Researcher: What is the target?

Modeller: It is a pyridoxamine 5'-phosphate oxidase family protein from a Schekmanbacteria bacterium, possibly just one domain. The site spans a helix, a strand and nearby loops.

Researcher: Here is the target sequence: MIELNEEVKKLLKDKSSIKILATIDEKGYPHVVIKDSMTVLETGEIAYAEDLDSSISNKNMVRSIWFDKPVSINVSKGNESYQIKGRPKKCIITGPLFKEFLLRERERTNNKADIQSVWIISAEELRNQNRELRRDEEWKKRPYFNIHLDRLKK

And the starting 67-residue minibinder: GENDSPEAMAELFDYINRLYQLSMRKLRREAKKEGKDNEEIDIAELKEKYQKYILSEIKAAVEKLKQ

Predicted complex (target, then binder):
Amino acid sequence: MIELNEEVKKLLKDKSSIKILATIDEKGYPHVVIKDSMTVLETGEIAYAEDLDSSISNKNMVRSIWFDKPVSINVSKGNESYQIKGRPKKCIITGPLFKEFLLRERERTNNKADIQSVWIISAEELRNQNRELRRDEEWKKRPYFNIHLDRLKK
Amino acid sequence: GENDSPEAMAELFDYINRLYQLSMRKLRREAKKEGKDNEEIDIAELKEKYQKYILSEIKAAVEKLKQ
């Protein structure tokens, strides 16, 4: 498990961030879904609550943990964007952490939420996907693209 | 073997998913009934047990067909 930096941890804890879970189905197709409850734990692991028994992402997470297959996460807000590659490690159905997520989701949904489980994901790779940062890096590596475009203005 | 076909693997995986869902409900209910819902239960730790159970059920079904 890699250590996530404080910027990524802050973004994961931010309730206004978009958090997308990407999994692979049985046919090898990607599936993506927003997981609003996703956050980072004090252990440095990533966690989210699963609230639907019939969730496609839940089926894919079960496949991933059984076969030790990776999943991917995007967390973004404004220009900030990160991809986190990892693997599911636990599926918790009781205990203090489960109750913490249950209470948080019930508060968020005015006591209407029920959760089925909490998935724990271990991070293995981090990629900064900030568009402005990547554009600046490409310019430094290949400045002739801009010079080439200027010649096309003739 | 014969169970390595894409169709057989899909059926096994569907069974594993169903087993996870049923086990979650049963284990959570039992923990609440016993007052142990403050203890963490990680259902993913049941992987090895469920694999052995699935294999035993397949073997039993095959033996019945031979009779």

How do they meet?

Modeller: The binder's first helix lies against the target's Lys59, Val62 and Trp66, while its following loop and the start of its second helix run along the target's Lys90 to Gly95. All structures and changes in binding here are computed, not measured.

Researcher: Each candidate makes swaps in the working design, our best binder so far. What about Gln21Phe + Asn38Asp + Glu39His?

Modeller: This is expected to reduce affinity sharply. Gln21 originally rests against the target's Asp53, and in the loop, Asn38 and the backbone of Glu39 hydrogen-bond to the target's Lys99 and Thr94. The candidate has no reliable pose, so no single swap can be blamed.

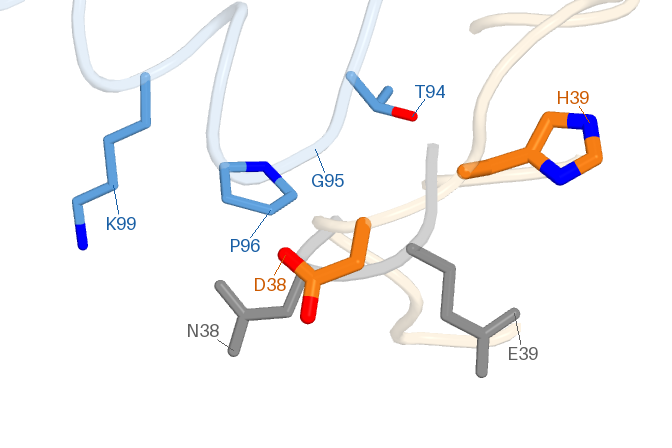
Asn38Asp + Glu39His near the target's Thr94 and Lys99, with old side chains gray, new ones orange and target residues blue. The close-ups each come from a single predicted structure, whose polar contacts are dashed; some don't hold up in repeat predictions, and the text doesn't count them.

Researcher: And Asn17Phe + Glu39Leu?

Modeller: The pair is expected to reduce affinity. Asn17 sits against the target's Lys59 and Val62, and Glu39 bonds through its backbone. Both polar side chains become hydrophobic, but the placement is too uncertain to show which matters.

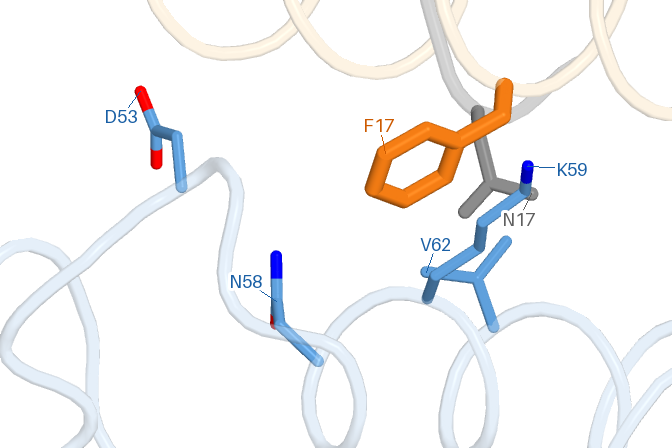
Asn17Phe beside the target's Asn58, Lys59 and Val62.

Researcher: What happens with Ile16Met + Arg28Leu + Asn38Met?

Modeller: They are expected to reduce affinity greatly, leaving no dependable pose. Ile16 leans on the target's Trp66. Leucine cannot make Arg28's hydrogen bonds to the target backbone at Ile93 and Gln116, and methionine poorly replaces Asn38's bond, so lost polar contacts may contribute.

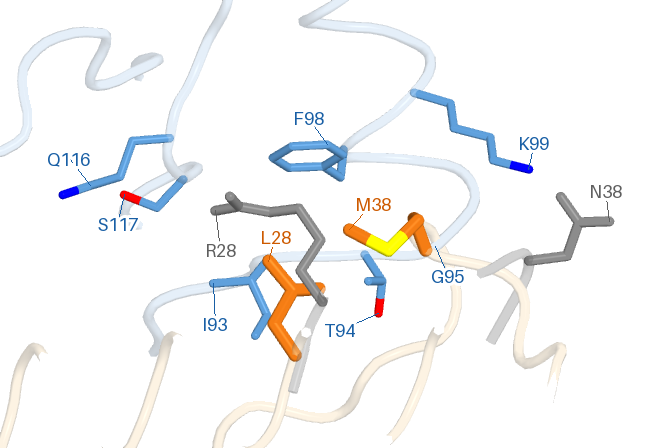
Arg28Leu + Asn38Met overlaid on the earlier pose, near the target's Ile93, Lys99 and Gln116.

Researcher: How does Glu40Lys + Asp42Thr fare?

Modeller: It is expected to reduce affinity steeply, with no trustworthy placement. Both loop acids lie by the target's Lys90: Glu40 forms a salt bridge, while Asp42 also hydrogen-bonds to the target's Cys91 backbone. Charge repulsion or losing that bond could be responsible.

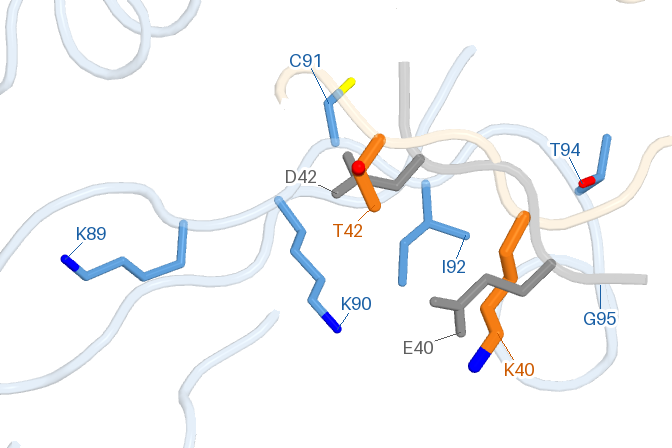
Glu40Lys + Asp42Thr by the target's Lys90, Cys91 and Ile92.

Researcher: What about Asp14Lys + Lys52Asn + Glu57Gln?

Modeller: Affinity is expected to stay about level, so the working design stands. Binder positions 52 and 57 make no lasting target contact either way. Salt bridges from Asp14 to the target's Lys59 and Arg25 to its Asp53 disappear, perhaps offset by new first-helix contacts with its Glu26 and Phe67.

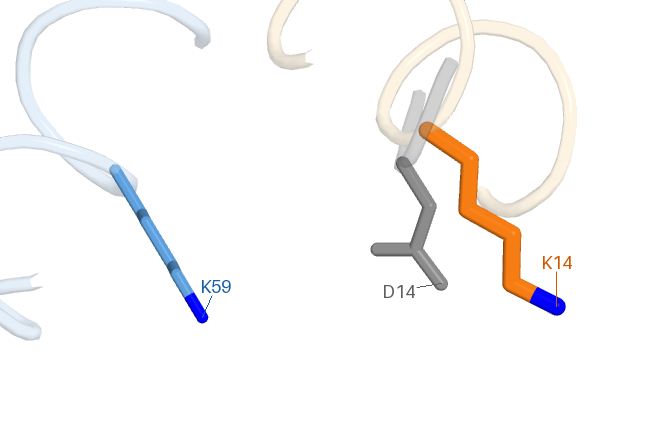
Asp14Lys near the target's Lys59.

Researcher: And Tyr50Phe, in the second helix?

Modeller: Little change in affinity is expected, and the swap is not kept. Tyrosine grazes the target's Trp66 and phenylalanine sits more snugly, with no evident benefit.

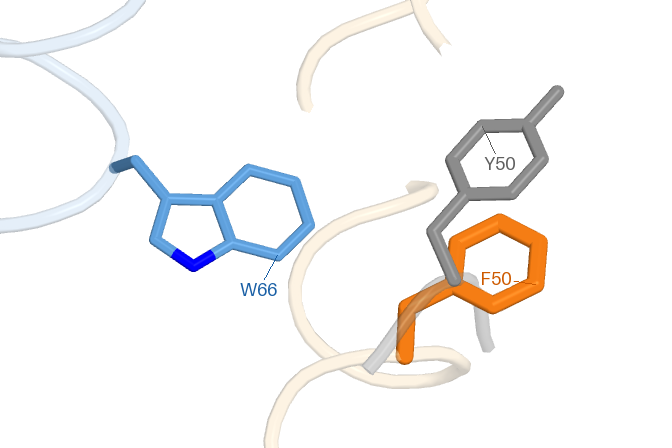
Tyr50Phe beside the target's Trp66.

Researcher: What does Asp42Met do?

Modeller: This lone swap is expected to reduce affinity severely, and the pose becomes uncertain. Methionine lacks the charge and oxygens that probably suit aspartate to the target's Lys90 and Cys91 backbone.

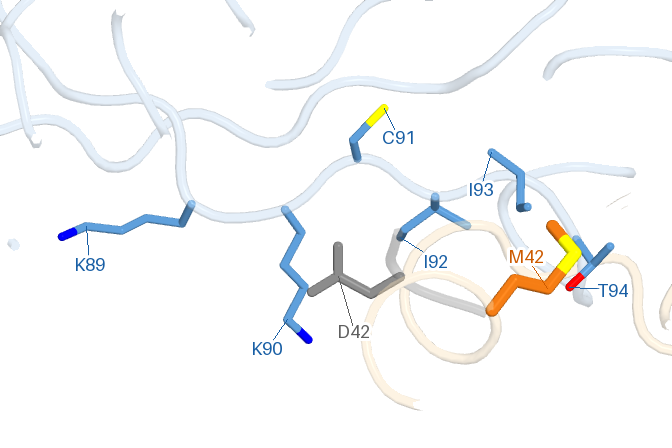
Asp42Met overlaid on the earlier pose, by the target's Lys90 and Cys91.

Researcher: And Asn17Tyr?

Modeller: It is expected to enhance affinity and joins the working design. Tyrosine keeps the contacts with the target's Lys59 and Val62 and adds a hydrogen bond to its Asn58, though the binder's Tyr20 leaves Trp66 of the target. The hydroxyl may explain the contrast with phenylalanine, but that candidate also carried Glu39Leu.

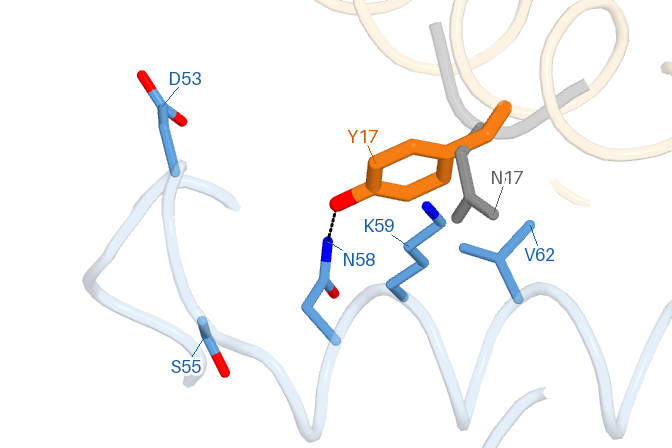
Asn17Tyr among the target's Asn58, Lys59 and Val62.

Researcher: What about Met24Arg, further along that helix?

Modeller: Arginine is expected to enhance affinity, so it is carried forward. Methionine touches the target's Ile93. Arginine's long stem preserves that contact, and it adds a salt bridge to the target's Asp53 and a hydrogen bond to its Gln116, apparently suiting this partly greasy, partly polar patch.

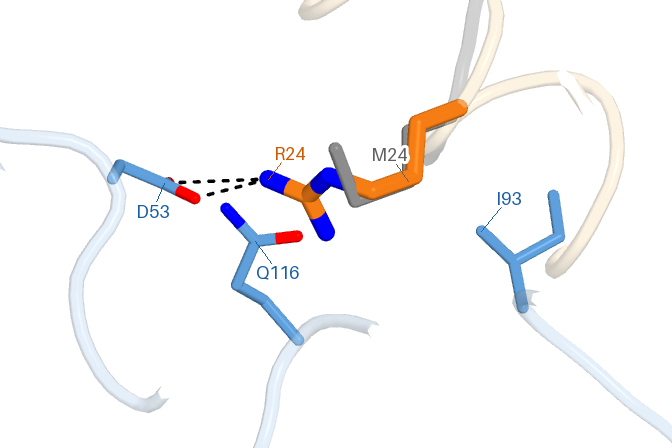
Met24Arg with the target's Asp53, Ile93 and Gln116.

Researcher: How about Asp42Glu?

Modeller: That is expected to reduce affinity greatly. Glutamate gains a salt bridge to the target's Lys90 but loses the bond to its Cys91 backbone, and the binder's Ala44 parts from the target's Ile65. Charge is unchanged, so aspartate's shorter reach seems to matter.

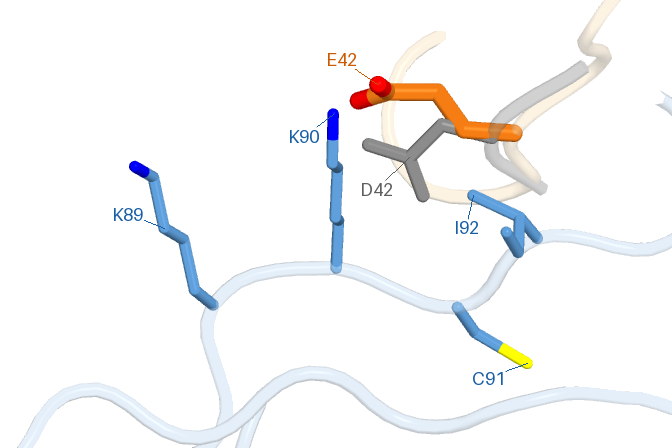
Asp42Glu beside the target's Lys90 and Cys91.

Researcher: And Tyr20Phe + Ala44Ser?

Modeller: Together they are expected to enhance affinity, and both stay. Binder position 20 still meets the target's Val62, and position 44 its Ile65, while Arg24 loses its hydrogen bond to the target's Gln116. These contacts do not explain the gain.

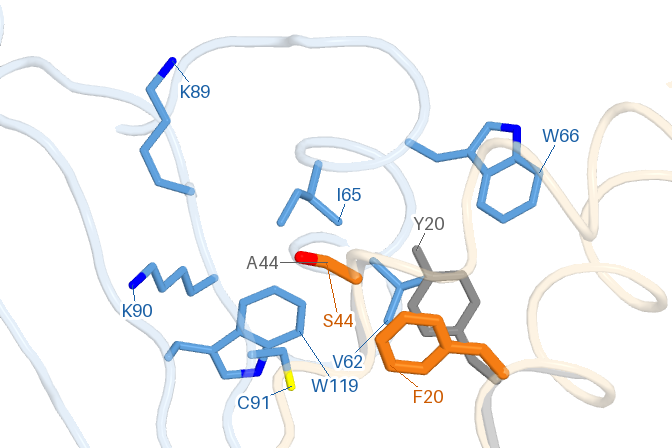
Tyr20Phe + Ala44Ser near the target's Val62, Ile65 and Lys89.

Researcher: What of Asp14Arg + Asn38Asp + Ile43Leu?

Modeller: The trio is expected to enhance affinity and is adopted. Arg14 gives up the salt bridge to the target's Lys59, position 38 remains peripheral, and Leu43 retains isoleucine's contacts with the target's Cys91 and Ile93. The binder's Met9, Leu12 and Ile16 replace Phe13 against the target's Phe67. That broader hydrophobic cover may help, though no swap can be singled out.

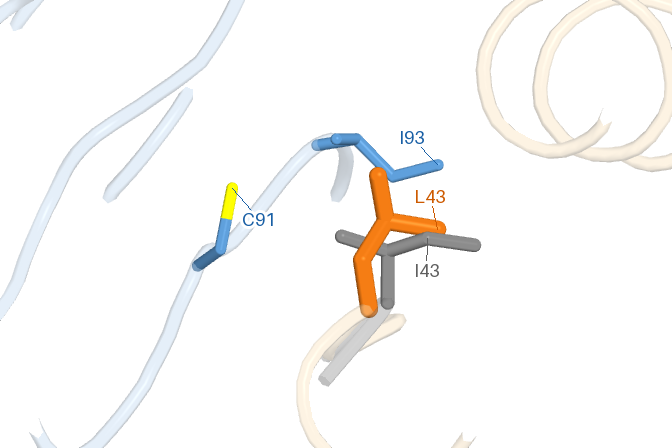
Ile43Leu against the target's Cys91 and Ile93.

Researcher: And Phe13Ser + Glu30Lys + Asp37Glu?

Modeller: These are expected to enhance affinity, and the working design takes all three. Ser13 gives up phenylalanine's contacts with the target's Lys59, Val62 and Arg63, and position 30 stays clear of the target. Glu37 keeps the backbone bond to the target's Gly95 but drops the salt bridge to its Lys99. The binder's Tyr17 and Phe20 newly nestle against the target's Asn58 and Ile65, so the helix may seat better.

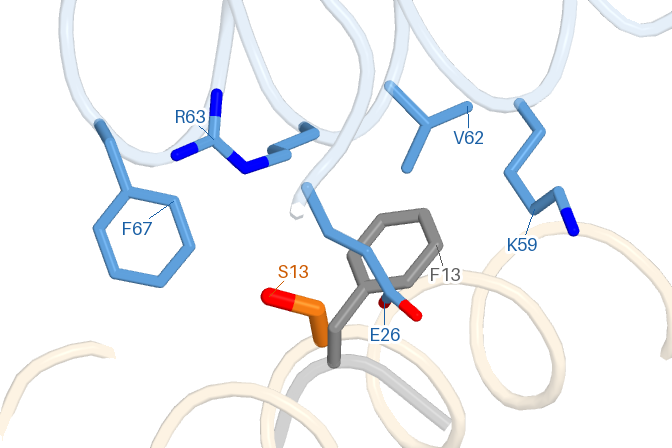
Phe13Ser near the target's Lys59, Val62 and Arg63.

Researcher: What about Ile41Val, in the loop?

Modeller: It is expected to reduce affinity sharply, without a credible pose. Ile41 lies against the target's Ile93 and Thr94 and hydrogen-bonds to both through its backbone. Valine is just one carbon smaller, suggesting that a close fit supports those bonds.

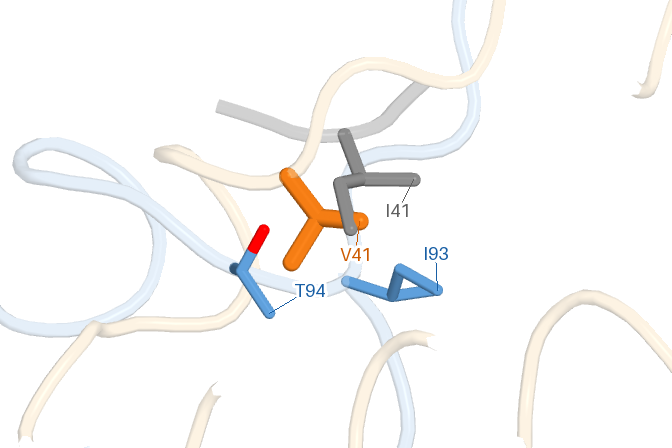
Ile41Val overlaid on the earlier pose, by the target's Ile93 and Thr94.

Researcher: And Ile16Trp + Ile41Glu + Asp42Tyr?

Modeller: This candidate is expected to reduce affinity heavily, and cannot be placed reliably. It adds bulk where Ile16 meets the target's Trp66 and Phe67, puts charge into Ile41's hydrophobic contact and removes the sensitive Asp42. Any could contribute.

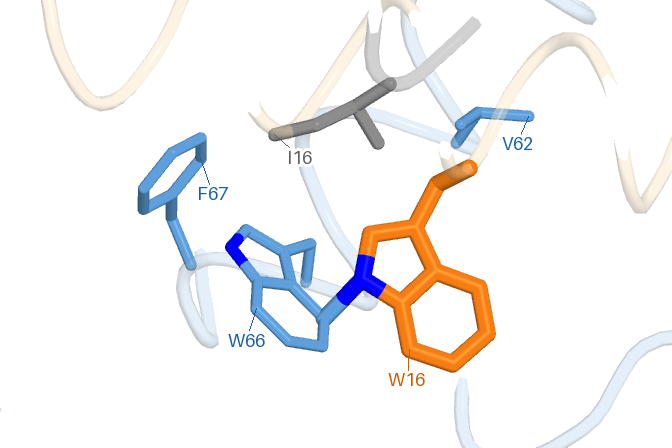
Ile16Trp beside the target's Trp66 and Phe67.

Researcher: How does Arg24Asp + Glu37Phe + Ile41Phe compare?

Modeller: It is expected to reduce affinity. Asp24 hydrogen-bonds to the target's Gln116 but forfeits the salt bridge to its like-charged Asp53, a plausible cost. Both phenylalanines keep their backbone bonds, with Phe37 taking over position 41's packing against the target's Thr94.

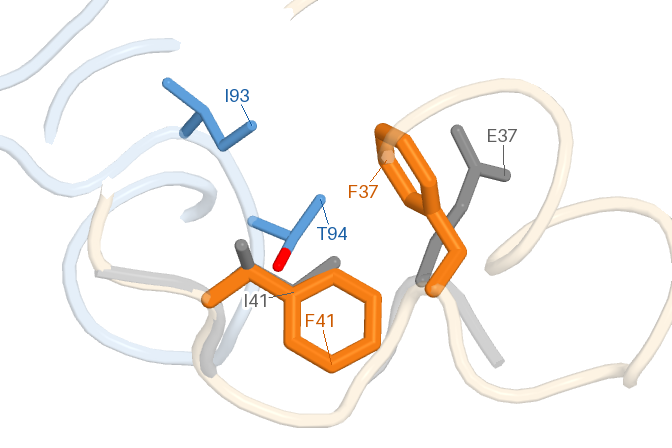
Ile41Phe + Glu37Phe near the target's Ile93 and Thr94.

Researcher: And Ala10Gly + Leu12Ala?

Modeller: The two are expected to reduce affinity greatly, leaving the pose unresolved. Ala10 only brushes the target's Glu26, while Leu12 covers its Phe67. Glycine may loosen the first helix, and alanine may be too small to provide that cover.

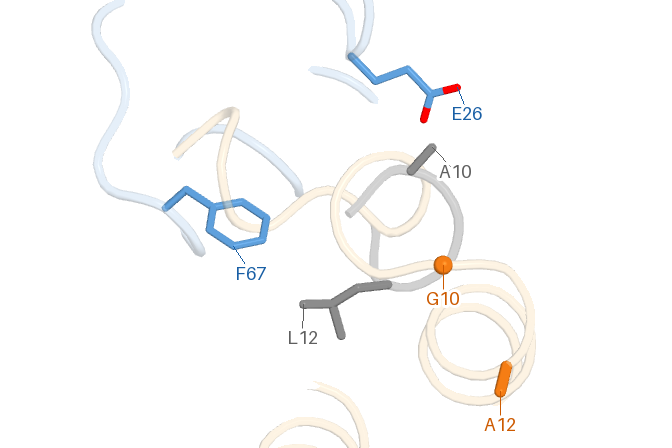
Leu12Ala + Ala10Gly overlaid on the earlier pose, near the target's Glu26 and Phe67.

Researcher: Which design comes out best?

Modeller: The one carrying Phe13Ser + Asp14Arg + Asn17Tyr + Tyr20Phe + Met24Arg + Glu30Lys + Asp37Glu + Asn38Asp + Ile43Leu + Ala44Ser. Its interface is confidently modelled, and its expected affinity is far above the starting design's.

Its sequence is: GENDSPEAMAELSRYIYRLFQLSRRKLRRKAKKEGKEDEEIDLSELKEKYQKYILSEIKAAVEKLKQ

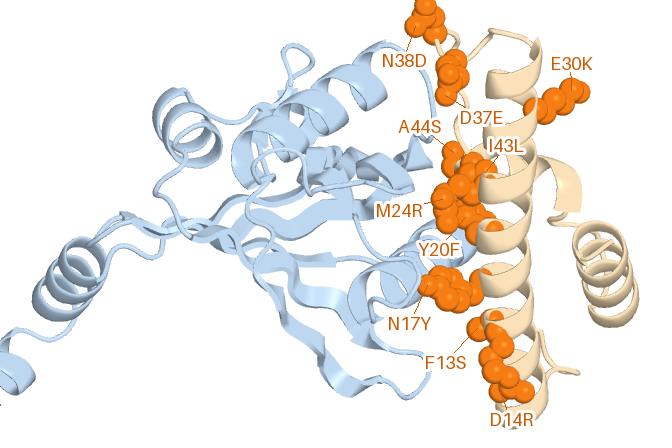
The final complex, with the target pale blue, the binder pale orange and side chains changed from the start as orange spheres.

Researcher: So what does this target want from a binder?

Modeller: The predictions favor a loop whose backbone bonds along the target's Cys91 to Gly95, with close-fitting isoleucine at binder position 41 and short, acidic aspartate at 42. On the first helix, they favor tyrosine at 17 reaching the target's Asn58, and arginine at 24 pairing with its Asp53. The best model also has hydrophobic binder residues at 9, 12, 16, 19 and 20 covering the target's Val62, Ile65, Trp66 and Phe67, and Arg28 bonding to the target backbone.

They argue against shrinking the binder's Ile41 or replacing its Asp42, even with glutamate. Less certainly, since these swaps come in groups, they disfavor reversing the charge at binder positions 24 or 40, removing Arg28 or trimming Leu12.